Researcher: The target is a type II toxin-antitoxin system RelE/ParE family toxin from Collinsella tanakaei.

Target sequence: MRAVFSDAAVEDLESIERYILSYRDEPFLERFEEGLAALVRSIAERPWSRPVYQFPPGAEPTMEYRSANTYNYKVFYRVDEPSDTVIVYRILHVRSDFTRVF

Starting antibody Fv, numbered sequentially along each chain: VH: EVQLVESGGGVVQPGRSLRLSCAASGFLFELKAMHWVRQAPGKGLEWVAVIKRNSDTTYYADSVKGRFTISRDNSKSTLYLQMNNLRAEDTAVYYCARALYYRSGDGGTKSSVLIYWGQGTLVTVSS VL: QSVLTQPPSVSAAPGQKVTISCSGSSSNIGRYGVSWYQQLPGTAPKLLIYDNSYRLSGIPDRFSGSKSGTSATLGITGLQTGDEADYYCGTWDSSGNRWVFGGGTKLTVL

The two are predicted to dock like this:
Amino acid sequence: MRAVFSDAAVEDLESIERYILSYRDEPFLERFEEGLAALVRSIAERPWSRPVYQFPPGAEPTMEYRSANTYNYKVFYRVDEPSDTVIVYRILHVRSDFTRVF
Amino acid sequence: EVQLVESGGGVVQPGRSLRLSCAASGFLFELKAMHWVRQAPGKGLEWVAVIKRNSDTTYYADSVKGRFTISRDNSKSTLYLQMNNLRAEDTAVYYCARALYYRSGDGGTKSSVLIYWGQGTLVTVSS
Amino acid sequence: QSVLTQPPSVSAAPGQKVTISCSGSSSNIGRYGVSWYQQLPGTAPKLLIYDNSYRLSGIPDRFSGSKSGTSATLGITGLQTGDEADYYCGTWDSSGNRWVFGGGTKLTVL
Repeated sequence: MRAVFSDAAVEDLESIERYILSYRDEPFLERFEEGLAALVRSIAERPWSRPVYQFPPGAEPTMEYRSANTYNYKVFYRVDEPSDTVIVYRILHVRSDFTRVF
Repeated sequence: EVQLVESGGGVVQPGRSLRLSCAASGFLFELKAMHWVRQAPGKGLEWVAVIKRNSDTTYYADSVKGRFTISRDNSKSTLYLQMNNLRAEDTAVYYCARALYYRSGDGGTKSSVLIYWGQGTLVTVSS
Repeated sequence: QSVLTQPPSVSAAPGQKVTISCSGSSSNIGRYGVSWYQQLPGTAPKLLIYDNSYRLSGIPDRFSGSKSGTSATLGITGLQTGDEADYYCGTWDSSGNRWVFGGGTKLTVL
């Protein structure tokens, strides 16, 4: 499948880059971007291999999301089979309150 | 690791066309602005073109406008420069470069820097 | 002439200091962060400094940068023969919607 990013996921990535650069850690930014690129490629190749994220009861969003981690960030995505596309919806720090951002 | 590898350079006659490629790896290519920069023998750096993410926004140097087309294939992580109607003054080493965007301090103006560069490919336009 | 103006050359002895100026306008240096690039003979340019004064990780602290108004300065102290290179400033220019470089400065270490 091909991978695309929602507007929110693009904004998430820009915020992560801005955060890492706020302390000038360009070597980590490079490693993070490499790891994220590898993860997204892995997801696109095997889109059903990652678990559906289990939100707390009563806090479920209207859609199901699969998730995978790289470093301290979680990638939330969906599979759109009719378009043969993986849609990355959010890229969030693992300590974020996910119930407040879906 | 981030890698940028240019190819497609060579010797061509004036008025002919050439397409350069830049193979990218180690980052989410589709989300990054990409540049072409050239350097004529013994001269300084001359910026050529930029393509923003999603291929919707391109800018060109006046010296190449109307003759060169920057494009990208995000599925192949590849940047292109189509060079038409080549002239002797287009003789140069052509580099691809990846932009990094940042803000100065809290809420500063969004700025860019050409953080990663390829090793270049030589284009020679000669009779 | 380049949109950004640099001296064509500077020189000094090993261990000395040089500065390289880069003069622009309110639509470029006055508005956007300046970056500095080193090009050793026969090599691709590499980034030294971005956002006027921030050294890329791994760049020695004898390289420094600053900006005042529409001018930027690269400083190099403790000159070494390996510093012989061409140096370029670069930034975005909003008036022309283009990236711009200075004309480059050849550093000779005598």

Modeller: Every structure and binding outcome here is computed rather than measured.

Researcher: Is arginine in place of heavy-chain Leu28 predicted to improve on the starting design?

Modeller: No, it is a large step backward. Leu28, in CDR-H1, nestles against target Phe5, Leu36, Ala37 and Val40. With arginine, no reliable bound arrangement emerges, probably because this greasy patch cannot accommodate a charge.

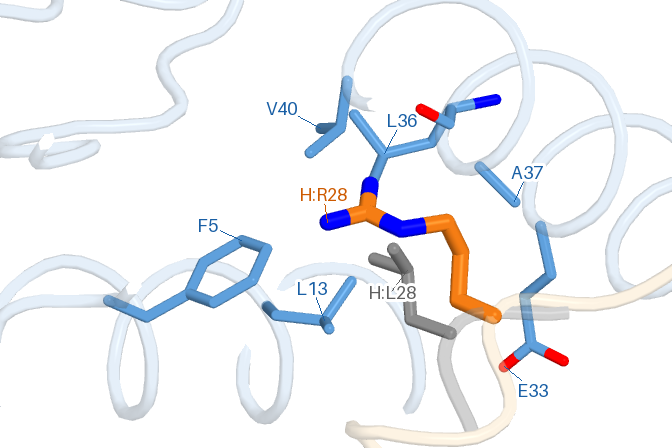
Arginine (orange) in place of heavy-chain Leu28 (gray), overlaid on the earlier design's pose, with target residues including Phe5, Leu36, Ala37 and Val40 in blue. Each close-up shows one of several predicted models, with close polar atoms joined by dashes; only those that persist from model to model count as bonds in the text.

Researcher: Does alanine in place of heavy-chain Glu30 leave predicted affinity intact?

Modeller: Yes, essentially intact. Neither side chain makes a lasting contact from this CDR-H1 position. Heavy-chain Lys110 loses its salt bridge to target Glu14, at no evident cost.

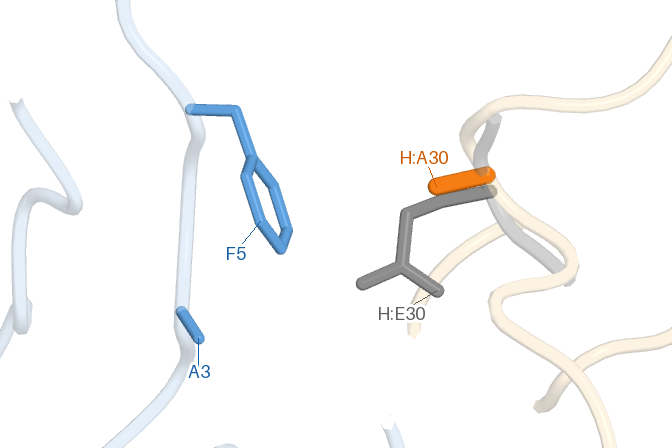
Alanine in place of heavy-chain Glu30, with target Ala3 and Phe5.

Researcher: Does threonine in place of heavy-chain Tyr116 make a weaker or stronger partner?

Modeller: Apparently neither, by prediction. This CDR-H3 tyrosine only grazes target Glu30, so little seems lost when threonine gives up that contact.

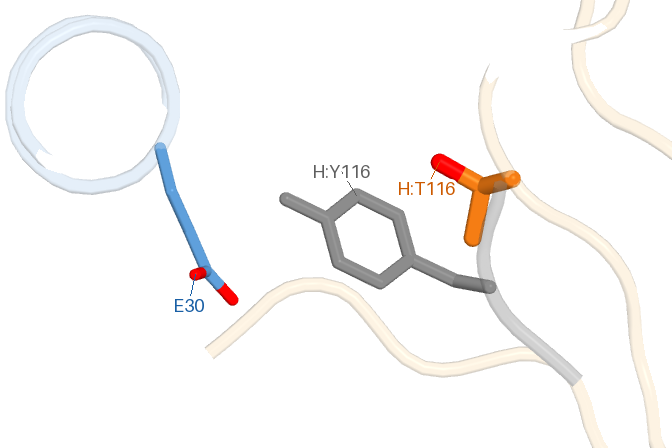
Threonine in place of heavy-chain Tyr116, with target Glu30.

Researcher: Is leucine in place of heavy-chain Lys32 an upgrade?

Modeller: No, a severe predicted downgrade. Lys32, in CDR-H1, forms salt bridges with target Glu17 and Glu33. Leucine cannot pair with either acid, which may explain why the model no longer places the antibody with confidence.

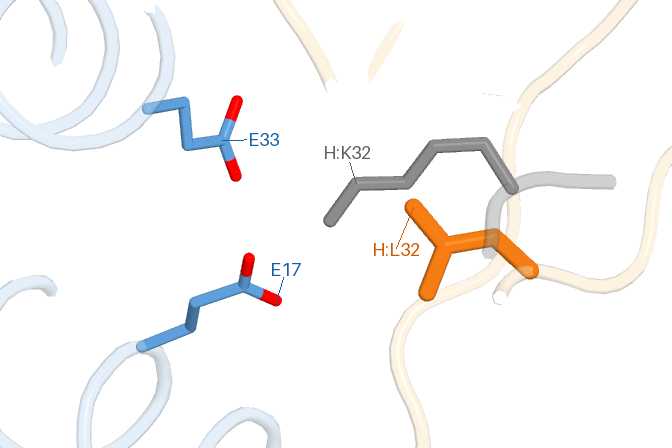
Leucine in place of heavy-chain Lys32, with target Glu17 and Glu33.

Researcher: Gain, loss or no change from arginine in place of light-chain Leu56?

Modeller: A large predicted gain, making this the best design so far. The CDR-L2 leucine merely brushes target Glu26, whereas arginine forms a salt bridge with it and lies against target Leu21. A long side chain with a charged tip plausibly suits both neighbours. Heavy-chain Leu100 also gains contact with target Arg18.

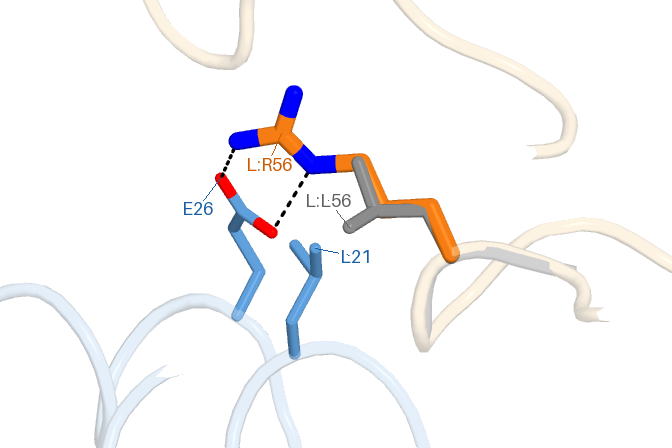
Arginine in place of light-chain Leu56, with target Leu21 and Glu26 and the old binder overlaid on the new pose.

Researcher: With Arg56 kept, does glutamate in place of light-chain Tyr54 bring stronger binding?

Modeller: Yes, stronger binding is predicted, and the swap is kept. Both side chains at this CDR-L2 position only skim target Arg18, Ser22 and Tyr23, so the contacts don't explain the gain. Attraction toward the positive Arg18 is one possibility.

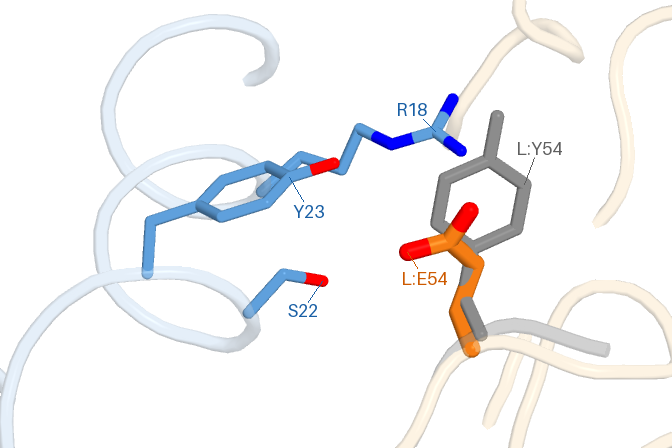
Glutamate in place of light-chain Tyr54, with target Arg18, Ser22 and Tyr23.

Researcher: Is tyrosine in place of heavy-chain Arg53 predicted to improve on the best design so far?

Modeller: No, it is a step backward. Arg53, in CDR-H2, makes a salt bridge with target Asp7 and rests on target Val10. Tyrosine hardly reaches either, so a ring seems a poor substitute for a flexible, charged chain.

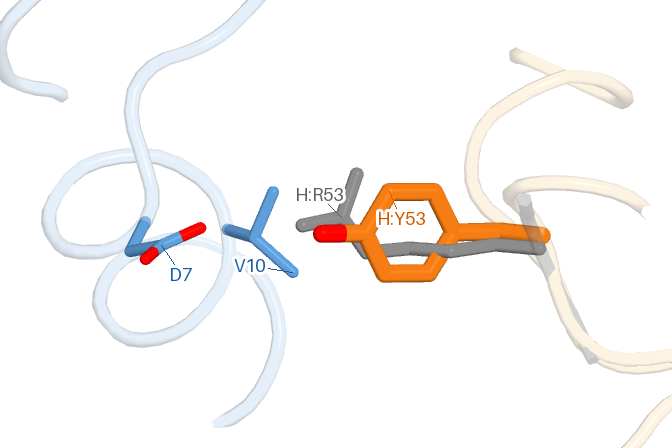
Tyrosine in place of heavy-chain Arg53, with target Asp7 and Val10.

Researcher: Does threonine in place of light-chain Tyr50 preserve affinity?

Modeller: Yes, predicted affinity holds, and Tyr50 stays. This framework tyrosine lies against target Arg18 and Leu21, hydrogen bonding to Ser22 and the Arg18 backbone. Threonine keeps only a faint touch on Leu21. However, light-chain Glu54 gains a salt bridge to target Arg18 and a hydrogen bond to Ser22, which may compensate.

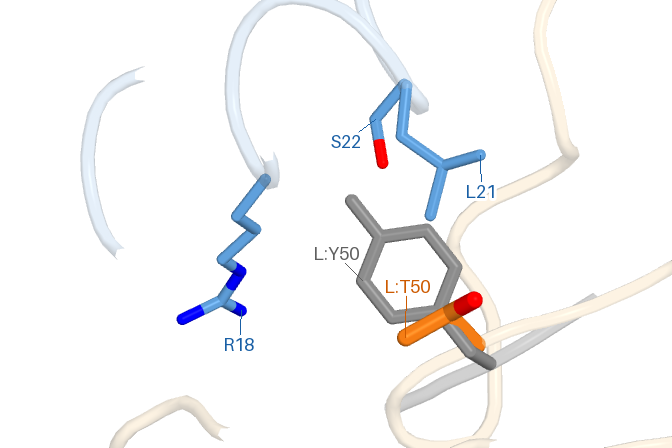
Threonine in place of light-chain Tyr50, with target Arg18, Leu21 and Ser22.

Researcher: Is the candidate with valine in place of heavy-chain Leu31 weaker or stronger?

Modeller: Neither, the prediction suggests, so leucine remains. Valine keeps this CDR-H1 position's contact with target Phe5 and adds Val10, while hydrogen bonds elsewhere come and go. Either hydrophobic side chain appears to serve.

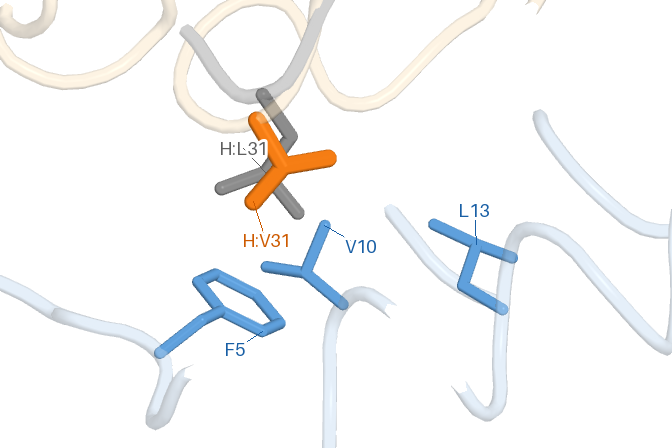
Valine in place of heavy-chain Leu31, with target Phe5, Val10 and Leu13.

Researcher: Is lysine in place of heavy-chain Arg103 an upgrade?

Modeller: No, more of a sideways move in the prediction. Both CDR-H3 residues make a backbone hydrogen bond with target Arg18, and both are positive. Heavy-chain Lys110 loses its salt bridge to target Glu11 without an apparent penalty.

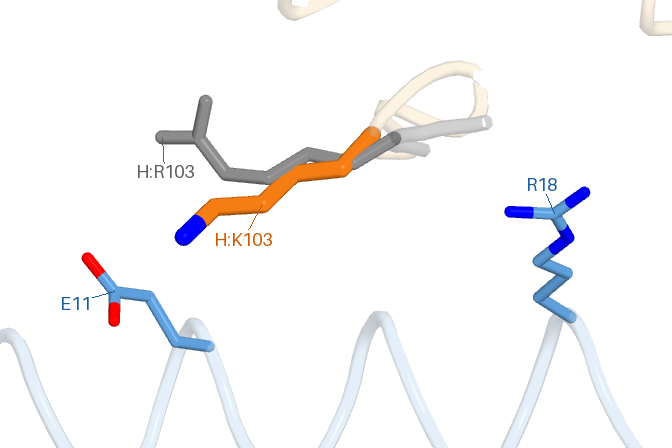
Lysine in place of heavy-chain Arg103, with target Glu11 and Arg18.

Researcher: Gain, loss or no change from aspartate in place of heavy-chain Tyr102?

Modeller: A predicted loss. The CDR-H3 tyrosine leans on target Arg18, and aspartate trades that for a backbone hydrogen bond with target Glu14. Heavy-chain Lys110 loses its bridges to target Glu11 and Glu14, although heavy-chain Arg103 picks up Glu14 and Ile115 meets target Leu21. Losing the ring and adding an acid near target acids may both hurt.

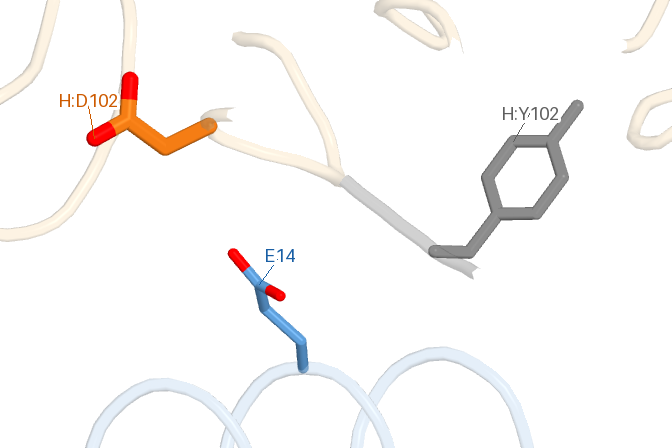
Aspartate in place of heavy-chain Tyr102, with target Glu14 and the old binder overlaid on the new pose.

Researcher: Does proline in place of heavy-chain Tyr101 strengthen binding?

Modeller: No, predicted binding weakens sharply. Proline actually sits more closely against target Glu14 than tyrosine does, and some contacts appear elsewhere. But heavy-chain Phe27, Tyr102 and Lys110 lose their contacts with target Glu33, Arg18 and Glu11, respectively. Proline's rigid backbone may distort CDR-H3.

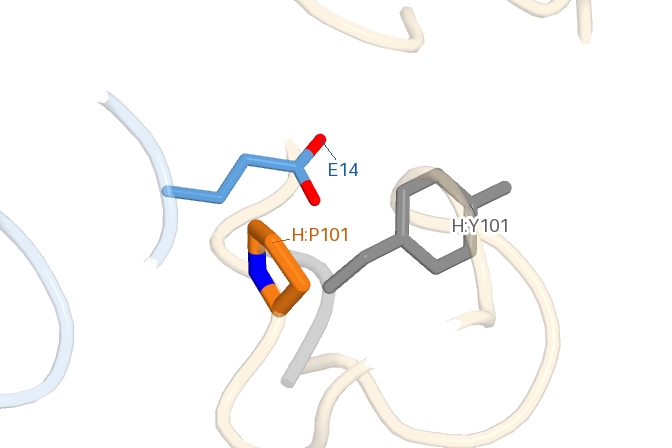
Proline in place of heavy-chain Tyr101, with target Glu14.

Researcher: Is leucine in place of heavy-chain Arg53 a predicted improvement?

Modeller: No, a setback. Leucine loses the salt bridge to target Asp7 and only grazes Val10. Since tyrosine also fares worse, arginine's charge and reach probably matter here.

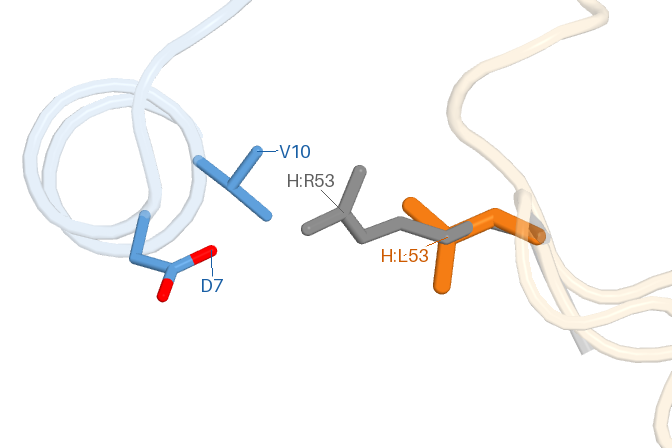
Leucine in place of heavy-chain Arg53, with target Asp7 and Val10.

Researcher: Does arginine in place of light-chain Glu54 leave affinity intact?

Modeller: No, predicted affinity drops steeply. Where glutamate makes only light contact, arginine hydrogen bonds to the backbone of target Leu21. Yet heavy-chain Arg103 ends up near the like charge of target Arg18, and heavy-chain Gly26, Leu28 and Leu100 lose contacts with target Glu34, Val40 and Glu17. Position 54 thus ranks negative above neutral above positive, consistent with an influence from target Arg18.

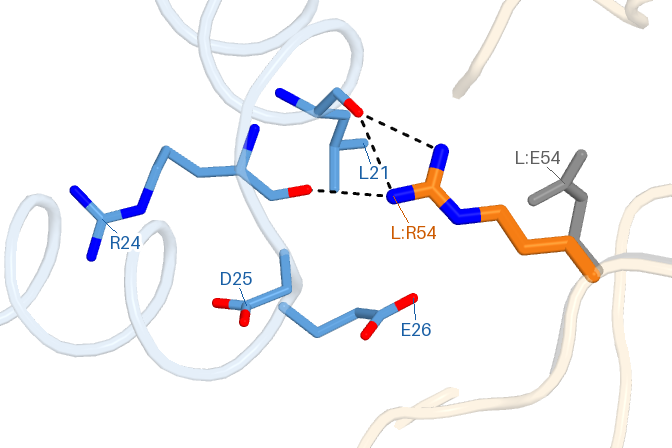
Arginine in place of light-chain Glu54, with target Leu21, Arg24, Asp25 and Glu26 and the old binder overlaid on the new pose.

Researcher: Does phenylalanine in place of light-chain Tyr50 make a weaker or stronger partner?

Modeller: Stronger, by prediction, and the swap is kept. Phenylalanine gives up tyrosine's hydrogen bonds but sits against target Arg18, Leu21 and Ser22. Heavy-chain Lys32 and Tyr116 gain bonds to target Glu33, while light-chain Arg56 loses its bridge to target Glu26. With threonine merely matching tyrosine, those hydrogen bonds seem dispensable, and a plain ring may fit best.

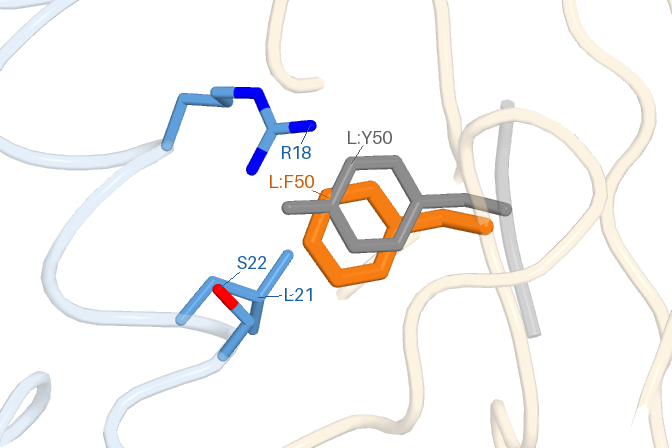
Phenylalanine in place of light-chain Tyr50, with target Arg18, Leu21 and Ser22.

Researcher: Which design is best overall?

Modeller: The one combining light-chain Phe50, Glu54 and Arg56 with the original heavy chain. It is predicted to bind far better than the start, with a confidently modelled interface.

Final sequence: VH: EVQLVESGGGVVQPGRSLRLSCAASGFLFELKAMHWVRQAPGKGLEWVAVIKRNSDTTYYADSVKGRFTISRDNSKSTLYLQMNNLRAEDTAVYYCARALYYRSGDGGTKSSVLIYWGQGTLVTVSS VL: QSVLTQPPSVSAAPGQKVTISCSGSSSNIGRYGVSWYQQLPGTAPKLLIFDNSERRSGIPDRFSGSKSGTSATLGITGLQTGDEADYYCGTWDSSGNRWVFGGGTKLTVL

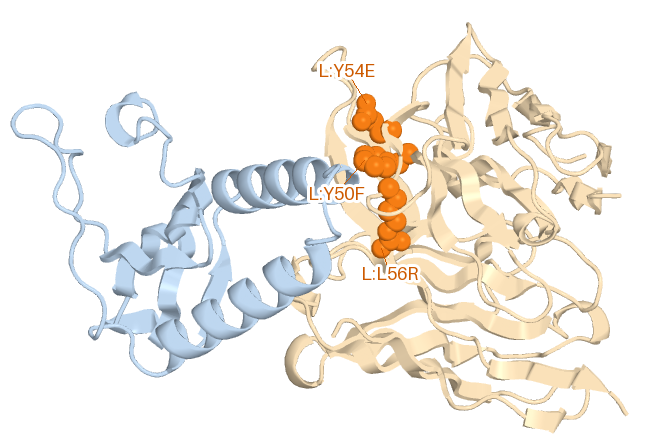
The final complex, with the target pale blue, the binder pale orange and side chains that differ from the start as orange spheres.

Researcher: What does this target want from a binder?

Modeller: The predictions favor hydrophobic side chains at heavy-chain 28 and 31, against the patch around target Phe5. They favor positive charges facing the target's acids, notably heavy-chain Lys32 at Glu17 and Glu33, and heavy-chain Arg53 at Asp7. Around target Arg18 and Leu21, they favor rings at heavy-chain 102 and light-chain 50, an acid at light-chain 54, and arginine at light-chain 56, though its salt bridge does not persist. Heavy-chain 30, 103 and 116 tolerate the swaps tried.

They disfavor arginine at heavy-chain 28 or light-chain 54, uncharged replacements at heavy-chain 32 or 53, aspartate at heavy-chain 102 and proline at heavy-chain 101.